Interviewer: How does a nanobody grip a largely helical surface where acidic side chains, costly to strip of water, lie beside hydrophobic ones? That is the problem on PhnG, a phosphonate C-P lyase system protein from Salibacterium aidingense.

The target: MKKARLSRILVHASLDFIEDFSNQIEENYQISLETKPQKSLVLMKTKDSVSGLNFYNGEILVTECKVTIHHFHGFGIVMGEQPDRSFYMAVIDAAFNAELPEISSWKDRLIQEEARIEKEKLSETKNAEASRVQFDTMEGFDER

The starting nanobody: EVQLVESGGGLVQAGGSLRLSCVASGINVDKHTLAWYRQPPGNERDWVATIMIFSEDYADSVKGRFTVSRDNAKNTLYLQMNSLEPEDTATYYCWDHRYKIWGQGTLVTVSS

A model of the two together, with the target as the first chain:
């Protein structure tokens, strides 16, 4: 599973879902907390299409955490103030980087959670479209 | 092997305070997500508060009145309840998220 795909799942998954993975690792491995979950401001950068240079146009509050399992680092970075999510994400990232045997059992659960997240996104889009269609339907109903 | 034992319940007048304890064995309370739930008479079990490793959260009905905490030396989870109301009358349960284990509960009765 690619890192970007994993990160998208972990950011949107329910907190108790990712906690279960972190708990499984804690049962069998020593986790070193290198950086406690802490708030940081991250500069948003935009590439200038004219110059090709980057410039900064805003700040985003993130929570970041760093752990180590054996010699493998794990990083958890998430928007907003989410200390426990950043920690669970860091543990899961370290487990993937270390190729721990537990992760082989996680793939199907992660794919199912990804599908749930995508279904939720589609439902939100349909609700917005249904509101727009309801307004359009009322206009068309008047026109017959 | 894992056990949670609640205590500290009793009868208290409205406006009063009470502290519940949940003594854990077989786990380390500073490394587990733990919660308090309550079951009012004749009703379903409702979530009250959760303490995670780095944060805590509360049901809207108890925010500002209840505080969850832990004492790692005593391996104990606490629920400090202030400004108690008759609607807070319930059996209060301790919950461990990792092992899905409940305590047996402690009864809190708030009289008007």
């Amino acid at each position: 599973m690619k890192k970007a795909r994993l990160s998208r799942i972990l950011v949107h998954a329910s907190l108790d879902f990712i906690e279960d993975f972190s708990n499984q690792i804690e049962e069998n491995y020593q986790i070193s907390l290198e950086t406690k979950p802490q708030k940081s401001l991250v500069l948003m950068k935009t590439k200038d299409s004219v110059s090709g240079l980057n410039f900064y146009n805003g700040e985003i509050l993130v929570t970041e955490c760093k752990v180590t399992i054996h010699h493998f680092h794990g990083f958890g970075i998430v928007m907003g103030e989410q200390p426990d999510r950043s920690f669970y994400m860091a543990v899961i990232d370290a487990a993937f980087n270390a190729e721990l045997p537990e992760i082989s059992s996680w793939k199907d659960r992660l794919i199912q959670e990804e599908a749930r997240i995508e279904k939720e996104k589609l439902s939100e889009t349909k609700n917005a479209e249904a509101s727009r269609v309801q307004f359009d339907t009322m206009e068309g109903f008047d026109e017959r | 092997e894992v056990q949670l034992v609640e205590s500290g319940g009793g009868l208290v007048q409205a406006g009063g305070s009470l502290r519940l304890s949940c003594v854990a064995s077989g786990i380390n309370v500073d490394k587990h997500t733990l919660a308090w739930y309550r079951q009012p008479p004749g009703n379903e079990r409702d979530w009250v508060a959760t303490i995670m490793i780095f944060s805590e959260d509360y049901a809207d009905s108890v925010k500002g009145r209840f505080t969850v905490s832990r004492d790692n030396a005593k391996n104990t989870l606490y629920l400090q309840m202030n400004s108690l109301e008759p609607e807070d009358t319930a059996t209060y349960y301790c919950w461990d998220h990792r092992y899905k284990i409940w305590g047996q509960g402690t009864l809190v009765t708030v009289s008007s």

Designer: The structures and binding effects here are all predicted, not measured. Numbering runs sequentially along each chain, without an antibody scheme. Each round alters the current lead, the best binder so far.

Interviewer: What does R98->K do in CDR3?

Designer: Predicted affinity falls. Arginine forms salt bridges with target E26 and E27 and hydrogen-bonds to N23. Of those bonds, lysine keeps only the E27 bridge, perhaps because its amine cannot span as many partners. R98 stays.

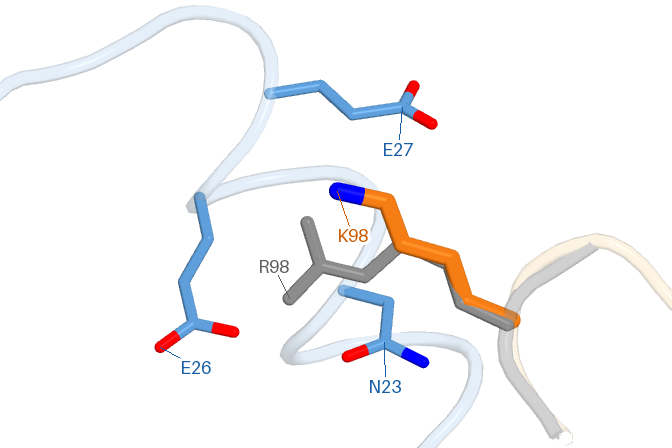
R98->K near target N23, E26 and E27, with the old side chain gray, the new one orange and target residues blue. Only one of the repeated predictions is pictured each time, with dashes for its possible hydrogen bonds; the discussion ignores those that don't recur across predictions.

Interviewer: And F54->L, in CDR2?

Designer: It is predicted to destabilize the complex severely. The phenylalanine lies against target L33, P37, P83, D84 and F87. Leucine yields no reliable binding arrangement, suggesting that hydrophobicity alone cannot replace the ring.

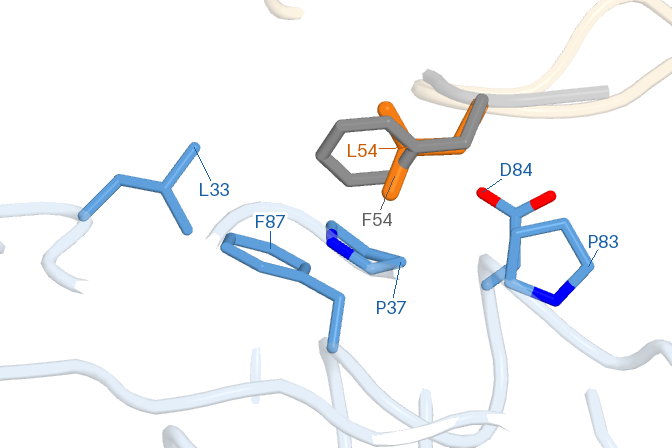
F54->L amid target L33, P37, P83, D84 and F87.

Interviewer: What about S55->K next door?

Designer: Predicted affinity falls sharply. Serine hydrogen-bonds to target D84 through both backbone and side chain. The lysine variant cannot be placed reliably; it may be too long here, despite its complementary charge.

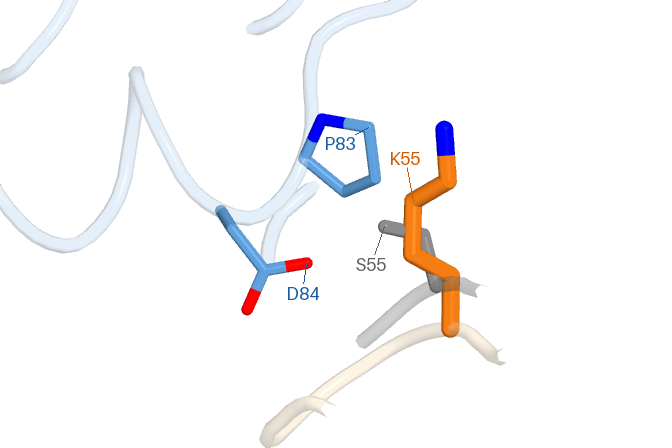
S55->K beside target P83 and D84.

Interviewer: Suppose S55->K comes with R98->E?

Designer: The pair is predicted to be strongly deleterious, with no dependable model of the complex. Glutamate could repel arginine's former partners, target E26 and E27, but S55->K already does badly alone.

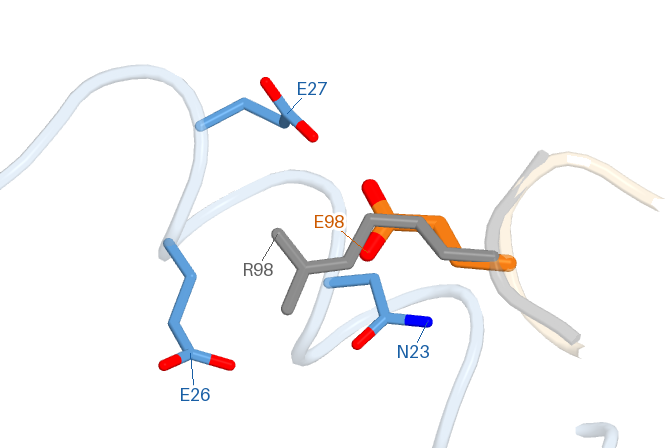
R98->E near target N23, E26 and E27, with the variant laid onto the earlier design's pose.

Interviewer: How does F54->H fare?

Designer: It is expected to reduce affinity greatly, and the binder's position becomes uncertain. Histidine keeps a ring, but probably one too small and polar for the patch around target P83 and F87.

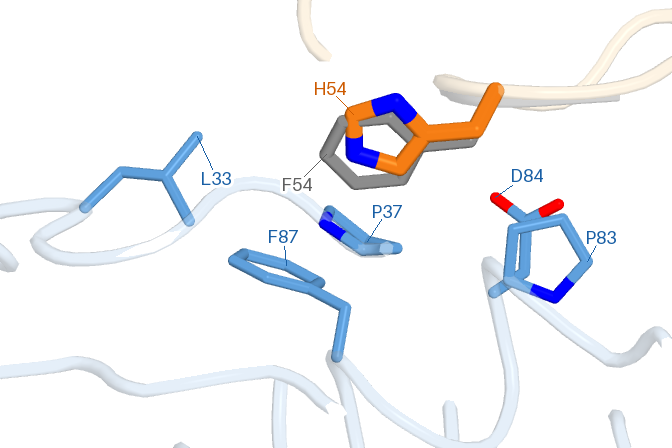
F54->H, overlaid on the earlier design's pose, among target L33, P37, P83, D84 and F87.

Interviewer: And S55->T?

Designer: That change is predicted to be neutral. Threonine preserves the bonds to target D84 and touches P83, while binder F54 loses contact with target L33. Either small hydroxyl side chain seems acceptable. The starting design remains the current lead.

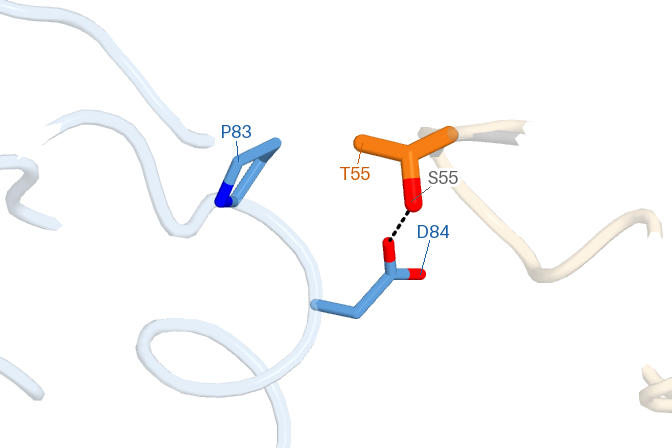
S55->T next to target P83 and D84.

Interviewer: What happens with I53->L and S55->R together in CDR2?

Designer: Predicted affinity drops steeply. Isoleucine rests on target F87 and bonds to D84 through its backbone, but the variant's contacts cannot be trusted. Arginine may share lysine's length problem, although this round cannot separate the changes.

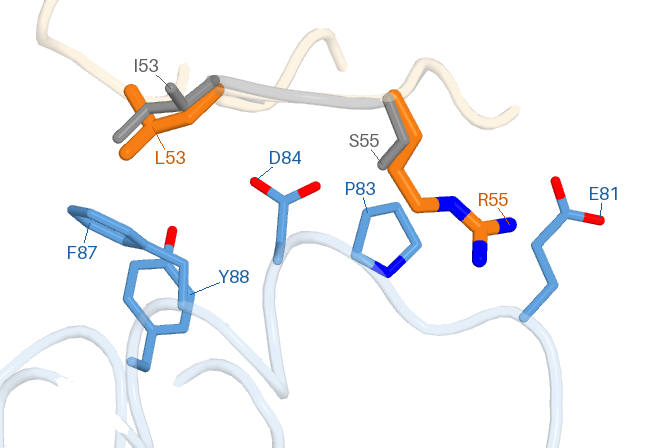
I53->L and S55->R near target E81, P83, D84, F87 and Y88.

Interviewer: Over in CDR1, what does K31->F do?

Designer: It is predicted to stabilize the complex. Lysine only grazes target E26, whereas phenylalanine lies against E26 and F87, with a backbone hydrogen bond to N23. The ring plausibly covers underused surface. Elsewhere, binder I53 reaches target Y88, binder H97 bonds to target D16, and binder R98 pairs with target D20. Some contacts disappear, including binder S55's backbone bond to target D84. F31 joins the current lead.

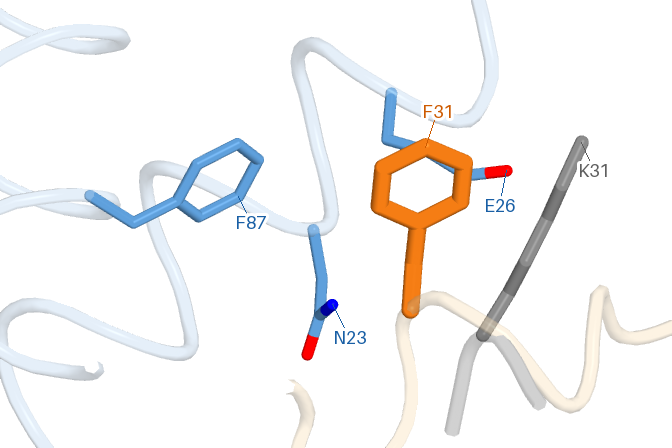
K31->F beside target N23, E26 and F87.

Interviewer: What about R98->Y with Y99->K in CDR3?

Designer: Predicted affinity rises, and both carry forward. Position 98 trades salt bridges with target D20 and E27 for packing against D20 and a hydrogen bond to E27, still touching N23. Position 99 turns its hydrogen bond with target E27 into a salt bridge. Ring and charge may fit better in this order, though neither earns the credit alone.

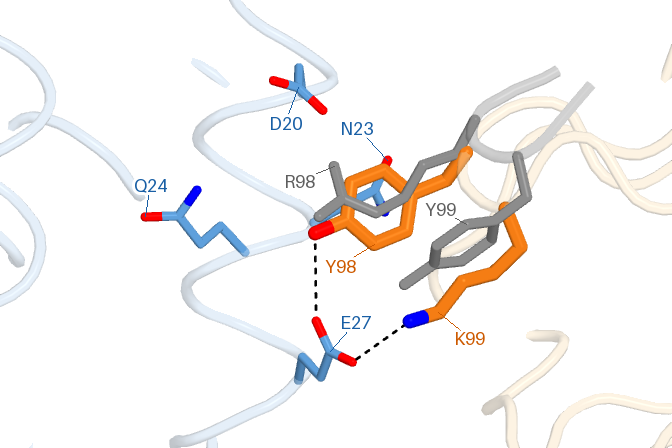
R98->Y and Y99->K near target D20, N23, Q24 and E27.

Interviewer: And F31->W plus I53->M?

Designer: Together they are expected to reduce affinity. Tryptophan touches target N23, E26 and E27, but gives up F87 and the backbone bond to N23. Methionine loses target Y88. Poorer coverage of those aromatic residues may be responsible, though CDR3 also sheds contacts. Neither change is kept.

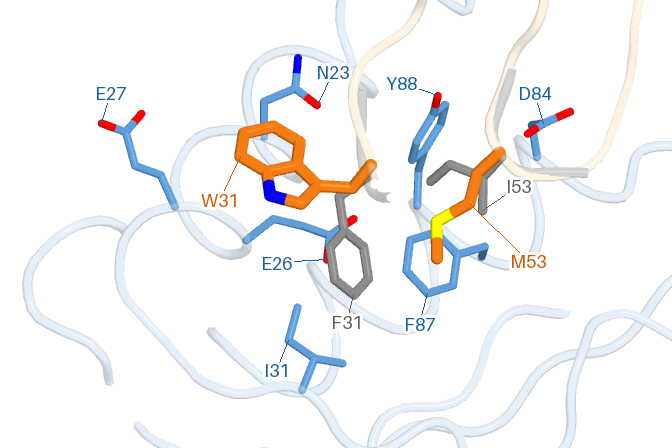
F31->W and I53->M with target residues including N23, E26, E27, F87 and Y88.

Interviewer: How about I53->P?

Designer: It is predicted to be beneficial and enters the current lead. Proline still rests against target F87 and Y88 but, lacking an amide hydrogen, cannot donate a backbone bond, and the one to D84 disappears. Other contacts are lost too, so contacts do not explain the gain. Proline might stiffen CDR2 in a suitable shape.

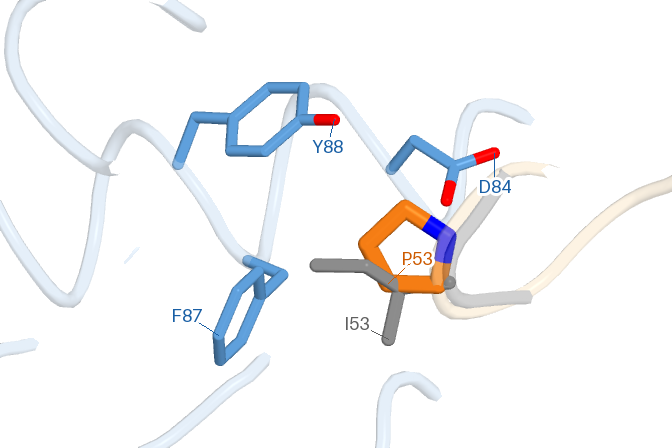
I53->P beside target D84, F87 and Y88.

Interviewer: What does Y98->K do now?

Designer: It is predicted to destabilize the complex greatly. Lysine still touches target N23 and gains a salt bridge with E26, but the hydrogen bond to E27 goes, as does binder F31's backbone bond to target N23. Charge pairing alone seems insufficient, and Y98 stays.

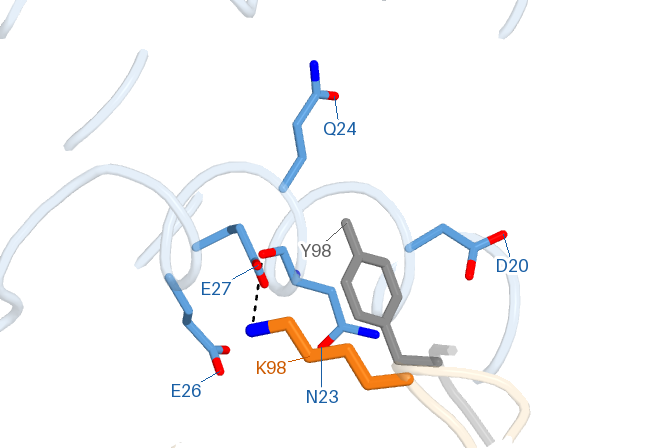
Y98->K among target D20, N23, Q24, E26 and E27.

Interviewer: And N28->M, in CDR1?

Designer: Predicted affinity is essentially unchanged. Either side chain merely brushes target E26, suggesting a peripheral position. Binder D30 and F31 gain backbone bonds to target E26 without evident benefit, so N28 remains.

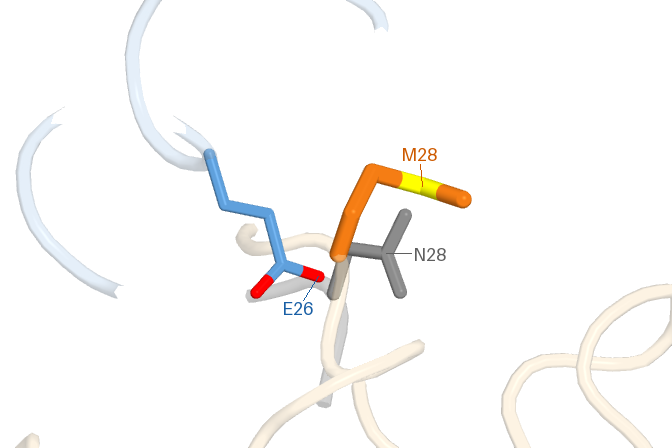
N28->M near target E26.

Interviewer: What comes of pairing F31->Y with Y98->L?

Designer: That combination is predicted to be deleterious. Tyrosine keeps the packing against target E26 and F87 but loses the backbone bond to N23. Leucine touches target E19 and N23, yet its side chain cannot hydrogen-bond to E27. Either loss could matter, and the current lead stands.

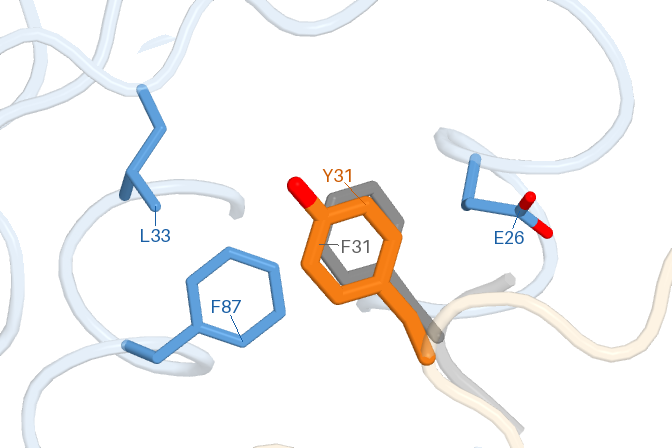
F31->Y beside target E26, L33 and F87.

Interviewer: And N28->S with F31->Q?

Designer: Predicted affinity falls a long way. Serine makes no lasting contact, while glutamine keeps phenylalanine's partners, target N23, E26 and F87, so the contacts leave this unexplained. A flexible amide may substitute poorly for a nonpolar ring, but neither change is isolated.

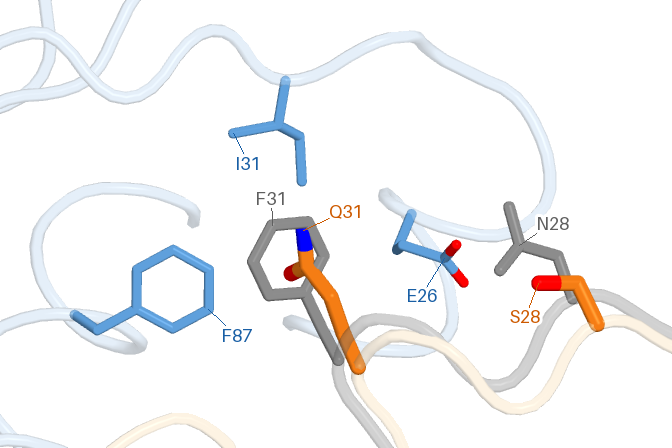
N28->S and F31->Q near target E26, I31 and F87.

Interviewer: Which design comes out best overall?

Designer: The one carrying K31->F, I53->P, R98->Y and Y99->K. Together these are expected to enhance affinity greatly over the start, and the interface is modelled with confidence.

Its sequence: EVQLVESGGGLVQAGGSLRLSCVASGINVDFHTLAWYRQPPGNERDWVATIMPFSEDYADSVKGRFTVSRDNAKNTLYLQMNSLEPEDTATYYCWDHYKKIWGQGTLVTVSS

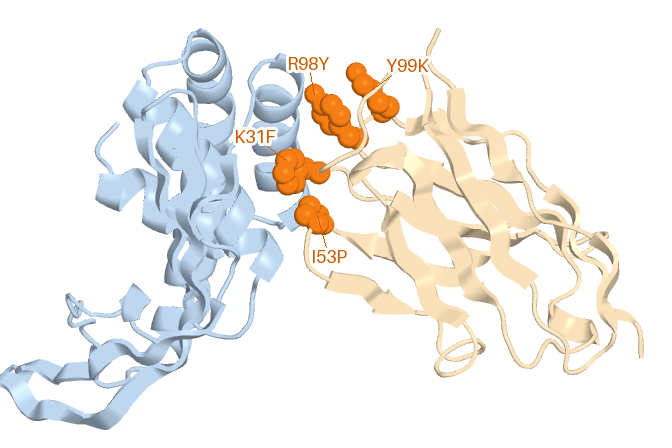
The final complex, with the target pale blue, the binder pale orange and side chains that differ from the start as orange spheres.

Interviewer: So what does this target want from a binder?

Designer: The predictions favor nonpolar rings gathered around target F87: phenylalanine at binder positions 31 and 54, and proline at 53. Binder position 55 suits a small hydroxyl side chain that bonds to target D84. In CDR3, they favor Y98 and K99 together, both engaging target E27. Binder T33 bonds to target E19, and binder M52 lies against target L15, D84 and Y88, though alternatives there are unexplored.

On the binder, the predictions argue against leucine or histidine at 54, long basic side chains at 55, and lysine at 98. Replacements for F31 also look unfavorable, but appear only alongside other changes. Even on this acidic surface, positive charge seems useful only where its shape and reach fit.